The target was a bacterial TfoX N-terminal domain-containing protein: MRKSLGSGSKGWRRAGDDDGDGDGEGALVNSFVDYVLDQLHRLGSVEAKAMFGGHGLYCGGVFFAIIAAGRLYFKTDAASRPDYEGREMAAFRPNPKQTLKTYYEVPVEVLEDDEELSAWAERALAAAES

The starting binder was an antibody Fv: VH: QVQLQESGPGLVKPSETLSLTCTVSGFIPSNAFLHWVRQAPGKGLEWLGVIIVDGLTQYNTPFTSRLTISVDTSKNQFSLKLSSVTAADTAVYYCARGTSTYIDHWGQGTLVTVSS VL: EIVLTQSPDFQSVTPKEKVTITCRASQSVGKYLHWYQQKPDQSPKLLIKHASTLASGIPSRFSGSGSGTDFTLTINSLEAEDAATYYCQQTVSAIDTFGQGTKLEIK

Binder residues are marked HC (heavy chain) or LC (light chain), and unmarked residues belong to the target. Numbering runs sequentially along each chain rather than by an antibody scheme. All structures were computed, and each effect came from comparing predicted interfaces, with nothing measured.

The site centered on a hydrophobic patch of Met51, Phe52, Phe63 and Ile66, covered by HC Phe33, HC Ile52 and HC Leu56. Beside it, HC Asp54 formed a salt bridge with Lys75, while HC Ser30 reached the target's C-terminus. The light chain met the strand residues Glu47 and Lys49 and the N-terminal stretch around Trp12.

## Mutant 1

HC p.Ala32Asp put an acidic side chain in CDR-H1, where the alanine had no consistent contact with the target. In terms of predicted binding, the swap was an improvement over the starting design, and this mutant became the current lead.

The aspartate made no steady contact either, but neighboring HC Asn31 gained a hydrogen bond to the Phe63 backbone. The benefit was probably indirect, perhaps through the shape of the loop.

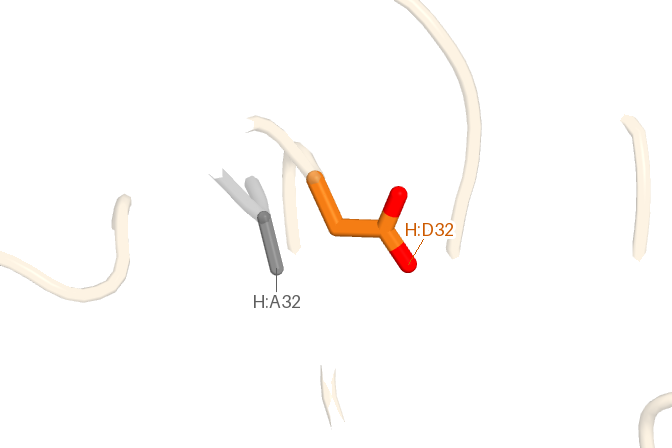
HC p.Ala32Asp is shown with the old side chain gray and the new one orange; target residues, blue in close-ups, were too distant to draw here. Throughout, dashed lines are the polar contacts of just the one model drawn; the discussion ignores those that don't recur across predictions.

## Mutant 2

HC p.Asn31Pro was paired with HC p.Val50Gly. The asparagine lay against Val62 and Phe63 and bonded to the latter's backbone, while the valine only grazed Met51. Against the current lead, predicted binding was far weaker.

The proline kept only the Val62 contact, the glycine had none, and HC Ser30 lost its bond to Ser130. Proline cannot donate a hydrogen bond and glycine may have left CDR-H2 less supported, so either could have contributed.

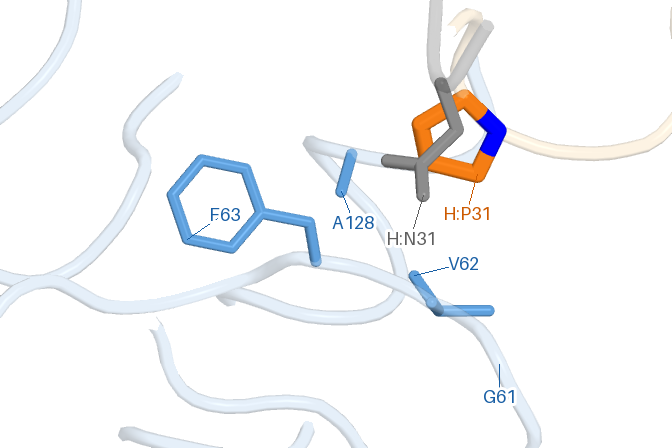
HC p.Asn31Pro is shown with Gly61, Val62, Phe63 and Ala128.

## Mutant 3

In CDR-L3, LC p.Ser93Trp replaced a serine that brushed Lys49, and LC p.Ala94Arg an alanine resting on Met51. Their effect on computed binding was strongly detrimental.

The tryptophan only skimmed Lys49 and Ala50, and the arginine stayed on Met51. HC Ser100 gained a backbone bond to Lys49, but contacts with Phe63 and Ser9 were lost elsewhere. The added bulk apparently bought little packing, and a positive charge near Lys49 may have been unwelcome.

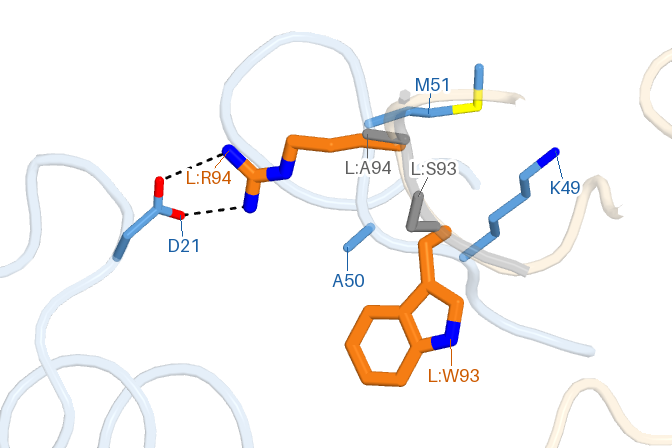
LC p.Ser93Trp and LC p.Ala94Arg appear with Asp21, Lys49, Ala50 and Met51.

## Mutant 4

HC p.Ser30Tyr replaced the serine hydrogen-bonded to the backbone of Ala128 and Ser130, and LC p.Ser93Thr the one just touching Lys49. When the mutant was compared with the current lead, its predicted binding was judged worse.

The tyrosine packed against Phe63, Lys75, Tyr103 and Ala128 and bonded to Tyr103, while the threonine's backbone bonded to Lys49. However, the HC Ser30 bonds disappeared, as did one between LC Thr91 and Trp12. The new contacts were seemingly worth less than those they displaced.

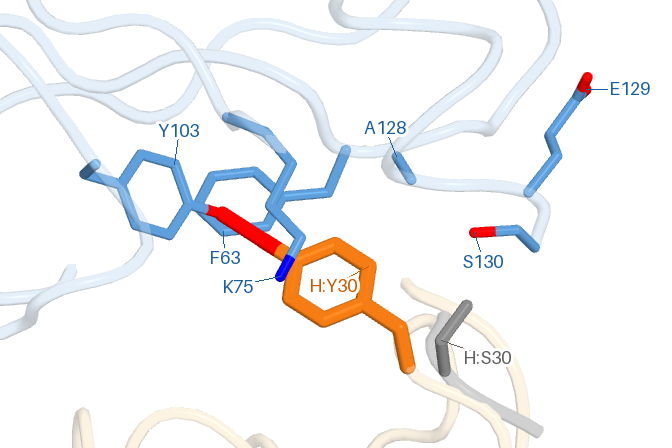
HC p.Ser30Tyr is shown with Phe63, Lys75, Tyr103 and Ala128 to Ser130.

## Mutant 5

HC p.Ser30Asn changed the same serine at the target's C-terminus, and LC p.Val92Tyr a valine lying against Ser9 and Trp12. With both introduced, the predicted verdict for binding was improvement, and they joined HC Asp32 in the current lead.

The asparagine bonded to the backbone of Ala127 and Ser130 and to the Ser130 side chain. The tyrosine spread across Lys10, Gly11 and Trp12. An amide plausibly suited the exposed backbone at a helix end, although this mutant could not divide the credit.

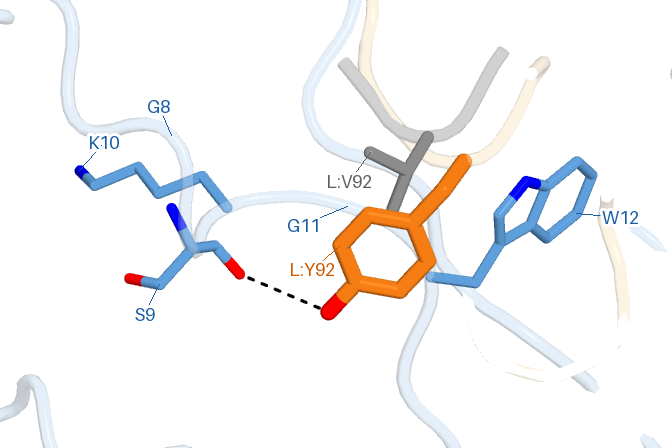
LC p.Val92Tyr appears beside the stretch from Gly8 to Trp12.

## Mutant 6

HC p.Asn30Phe removed the amide bonded to Ala127 and Ser130, and HC p.Gly55Ala added a methyl group where the binder's backbone bonded to Gln98. Introducing them was predicted to lower binding sharply.

No reliable pose emerged, so there were no contacts to interpret. Phenylalanine lacks the amide's bonding groups, and the CDR-H2 turn may have needed backbone angles that favor glycine.

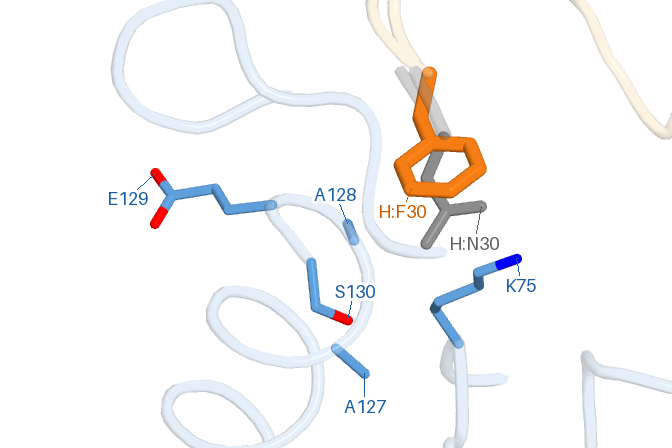
HC p.Asn30Phe is shown with Lys75 and Ala127 to Ser130.

## Mutant 7

HC p.Ser100Met altered a CDR-H3 serine that touched Tyr58 and bonded to the Gly61 backbone, while LC p.Ala94Val enlarged the alanine on Met51. For modelled binding, the pair was neither a clear gain nor a clear loss, and the current lead was retained.

The methionine reached Trp12, Lys49, Met51, Gly56, Tyr58 and Phe63, and the valine settled against Ala50. Wider packing may have merely offset the lost hydrogen bond, or the swaps may have cancelled each other.

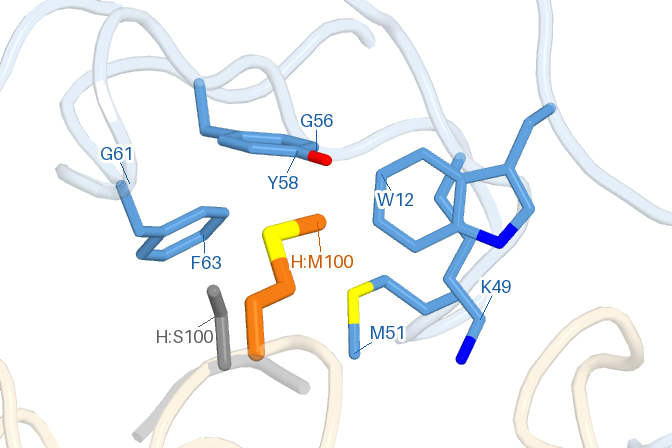
HC p.Ser100Met appears among Trp12, Lys49, Met51, Gly56, Tyr58, Gly61 and Phe63.

## Mutant 8

HC p.Asp54Leu came with LC p.Ser93Glu. The aspartate paired with Lys75, bonded to Thr102 and leaned on Tyr103, and the serine's backbone by then bonded to Lys49. Compared with the current lead, binding was predicted to be much weaker.

The binder could not be placed with confidence. Leucine resembles aspartate in size but can form neither of its polar interactions, making it a likely cause, though the glutamate could not be cleared.

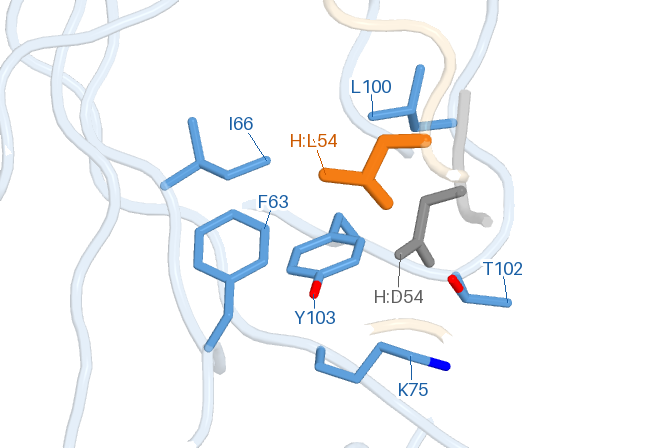
HC p.Asp54Leu is shown with Phe63, Ile66, Lys75, Leu100, Thr102 and Tyr103.

## Mutant 9

This mutant combined HC p.Leu56Ile, HC p.Thr57Ile and LC p.Gln27Asn. The leucine nestled among Phe52, Phe63, Ile66, Pro94 and Leu100, the threonine grazed Phe52, and the glutamine bonded to the Ser9 backbone. The predicted effect on binding was severely detrimental.

The pose was too uncertain to show why. Isoleucine branches closer to the backbone than leucine and might have fitted the pocket poorly, while the shorter asparagine might have missed Ser9.

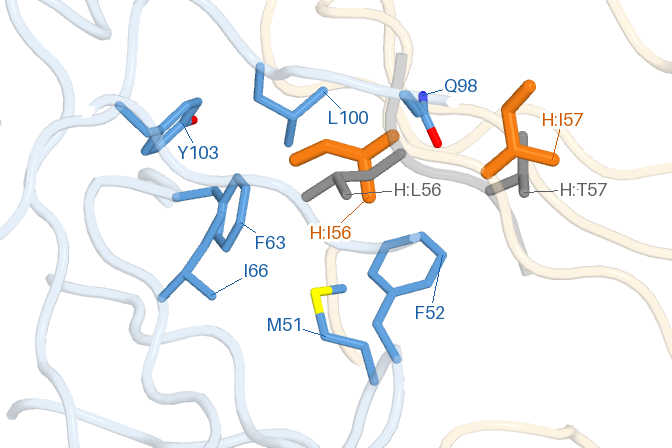
HC p.Leu56Ile and HC p.Thr57Ile appear with target residues including Phe52, Phe63, Ile66 and Leu100.

## Mutant 10

HC p.Gly55Tyr and HC p.Leu56Ile changed the glycine bonded to Gln98 and the adjacent leucine in the hydrophobic pocket. Set against the current lead, the mutant's computed binding was judged far worse.

Again there was no trustworthy pose. A bulky ring followed by a beta-branched residue could have distorted the turn, but neither swap was tested alone.

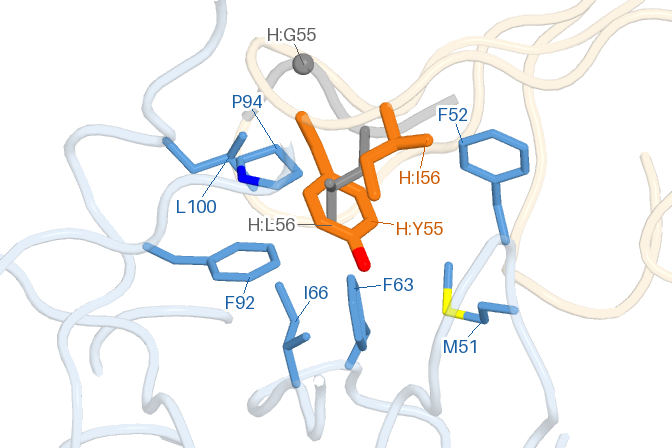
HC p.Gly55Tyr and HC p.Leu56Ile are shown with Met51, Phe52, Phe63, Ile66, Phe92, Pro94 and Leu100.

## Mutant 11

HC p.Asp32Ala restored the starting residue where the aspartate had no lasting target contact. The predicted verdict for binding was essentially no change, and the current lead kept its aspartate.

The alanine also stayed clear of the target, and HC Asn31 lost its Val62 contact and its bond to Phe63. That bond thus followed the aspartate, as in mutant 1, but seemed to matter less here, possibly because HC Asn30 now anchored the loop.

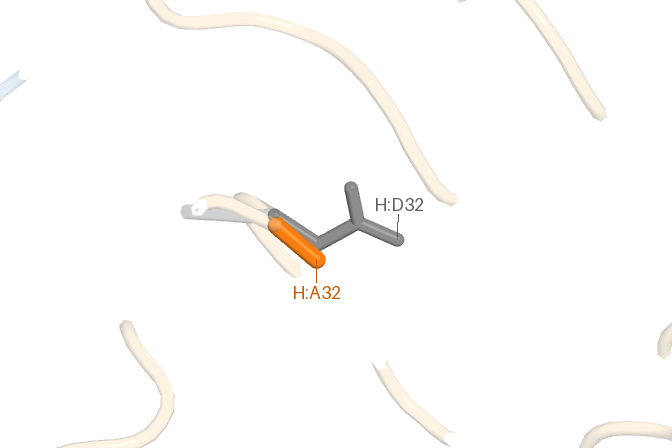
HC p.Asp32Ala is shown with no target residue near enough to draw.

## Mutant 12

HC p.Asn31Tyr replaced the asparagine on Val62 and Phe63, and HC p.Gly55Ala the glycine bonded to Gln98. Introducing them lowered predicted binding greatly.

With no dependable pose, the cause remained open. Every mutant that replaced HC Gly55 had fared badly, suggesting a need for glycine, although each carried another swap.

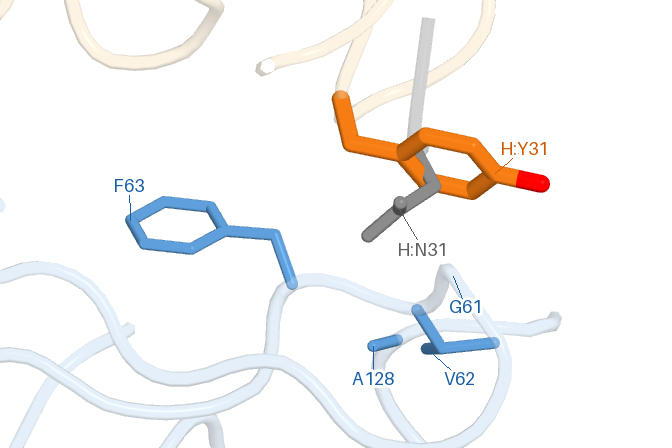
HC p.Asn31Tyr appears with Gly61, Val62, Phe63 and Ala128.

## Mutant 13

HC p.Asn31Tyr again removed the asparagine on Val62 and Phe63, while LC p.Tyr92Gln removed the ring covering Lys10 to Trp12. In terms of expected binding, this was a large step backward from the current lead.

The glutamine still touched Trp12 and bonded to the Lys10 backbone. HC Tyr31 found no stable partner, and HC Asn30 lost its bonds to Ala127 and Ser130. As in mutant 2, replacing HC Asn31 may have unsettled its neighbor's hold on the C-terminus.

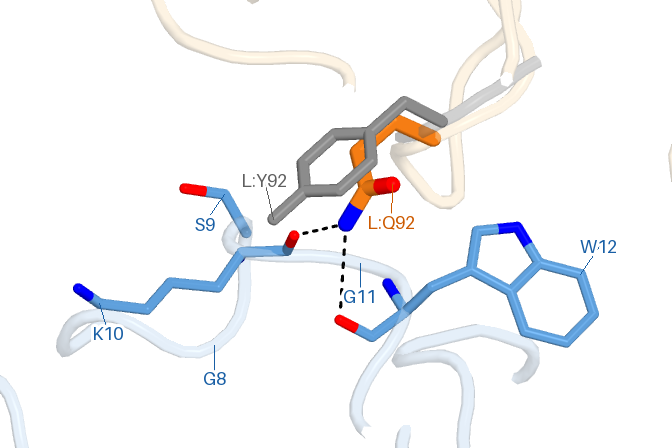
LC p.Tyr92Gln is shown beside Gly8 to Trp12.

## Mutant 14

HC p.Asp54Leu removed the carboxylate engaging Lys75 and Thr102, and LC p.Gln27Asn shortened the side chain bonded to Ser9. Relative to the current lead, modelled binding was far weaker.

No convincing pose was found. HC p.Asp54Leu had now fared badly with different companions, strengthening the inference that the aspartate's polar contacts mattered.

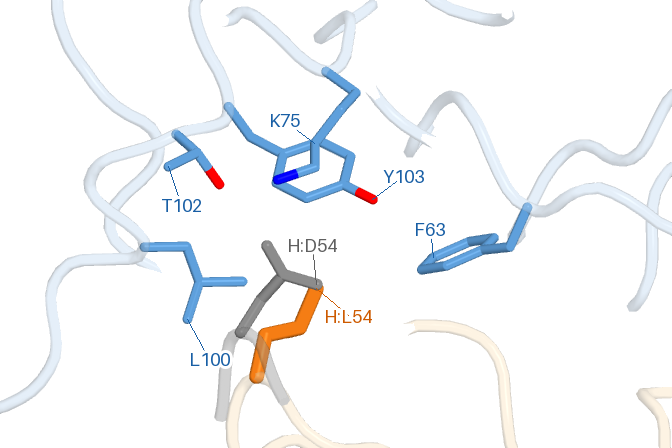
HC p.Asp54Leu appears with Phe63, Lys75, Leu100, Thr102 and Tyr103.

## Mutant 15

HC p.Phe33Leu replaced a ring packed against Tyr58 and Phe63, and HC p.Leu56Gly removed the side chain among Phe52, Phe63, Ile66, Pro94 and Leu100. The effect on predicted binding was highly detrimental.

The new leucine scarcely reached Met51 and Tyr58, and the glycine only brushed Phe52, Gln98 and Leu100. HC Asp54 gained bonds to the target backbone, but these apparently could not compensate for an underfilled hydrophobic center.

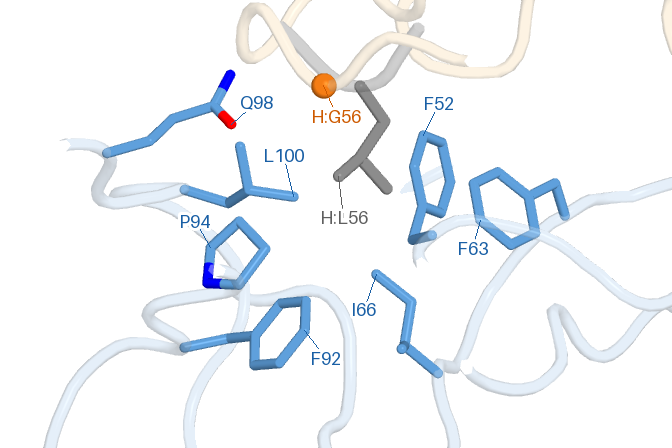
HC p.Leu56Gly is shown with Phe52, Phe63, Ile66, Phe92, Pro94, Gln98 and Leu100.

## Mutant 16

HC p.Ser100Ile was combined with LC p.Tyr92Val and LC p.Asp96Tyr. The serine touched Tyr58 and bonded to Gly61, the outgoing tyrosine covered Lys10 to Trp12, and the aspartate had no regular target contact. Weighed against the current lead, the mutant's predicted binding was judged better, and all three swaps were kept.

The pose shifted. HC Ile100 packed against Lys49, Tyr58, Gly61 and Phe63, with its backbone bonded to Lys49. LC Tyr96 also bonded to Lys49 and lay against it and Met51. LC Val92 now met Gly16, while HC Thr101 and LC Tyr32 left Trp12. Fuller packing around Lys49 probably outweighed those losses, though no swap could be credited alone.

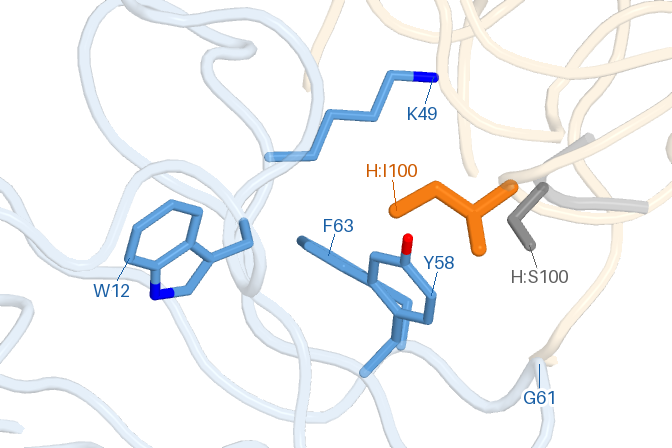
HC p.Ser100Ile appears with Trp12, Lys49, Tyr58, Gly61 and Phe63.

## The resulting design

Mutant 16 was the best of the series, with predicted binding far better than the start and a confidently modelled interface. It differed from the start by HC p.Ser30Asn, HC p.Ala32Asp, HC p.Ser100Ile and LC p.Asp96Tyr, since LC position 92 had returned to valine.

Its sequence was: VH: QVQLQESGPGLVKPSETLSLTCTVSGFIPNNDFLHWVRQAPGKGLEWLGVIIVDGLTQYNTPFTSRLTISVDTSKNQFSLKLSSVTAADTAVYYCARGTITYIDHWGQGTLVTVSS VL: EIVLTQSPDFQSVTPKEKVTITCRASQSVGKYLHWYQQKPDQSPKLLIKHASTLASGIPSRFSGSGSGTDFTLTINSLEAEDAATYYCQQTVSAIYTFGQGTKLEIK

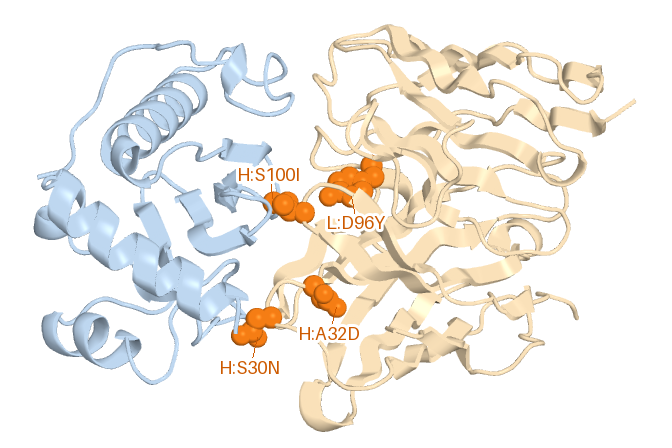
The final complex is shown with the target pale blue, the binder pale orange and the side chains that differ from the start as orange spheres.

## What the target wanted

The predictions favored a well-filled hydrophobic center, with aromatic HC Phe33 and aliphatic HC Ile52 and HC Leu56 over the Phe52 and Phe63 patch. The best design extended this toward Lys49 with hydrophobic HC Ile100 and with LC Tyr96, which could both pack and hydrogen-bond. Packing against Trp12 appeared more negotiable.

At the rim, the predictions favored compact polar residues: HC Asn30 for the C-terminal backbone, HC Asn31 for the backbone of Gly61 and Phe63, and acidic HC Asp54 for Lys75 and Thr102, followed by glycine at HC position 55. HC Asp32 seemed to help indirectly, and not in every background.

The swaps to avoid, all inferred from combined mutants, were aromatics at HC positions 30 and 31, proline at HC 31, loss of the HC Asp54 charge, a side chain at HC 55, shrinking HC Phe33 or HC Val50, reshaping or removing the HC Leu56 side chain, and very bulky or charged residues at LC positions 93 and 94.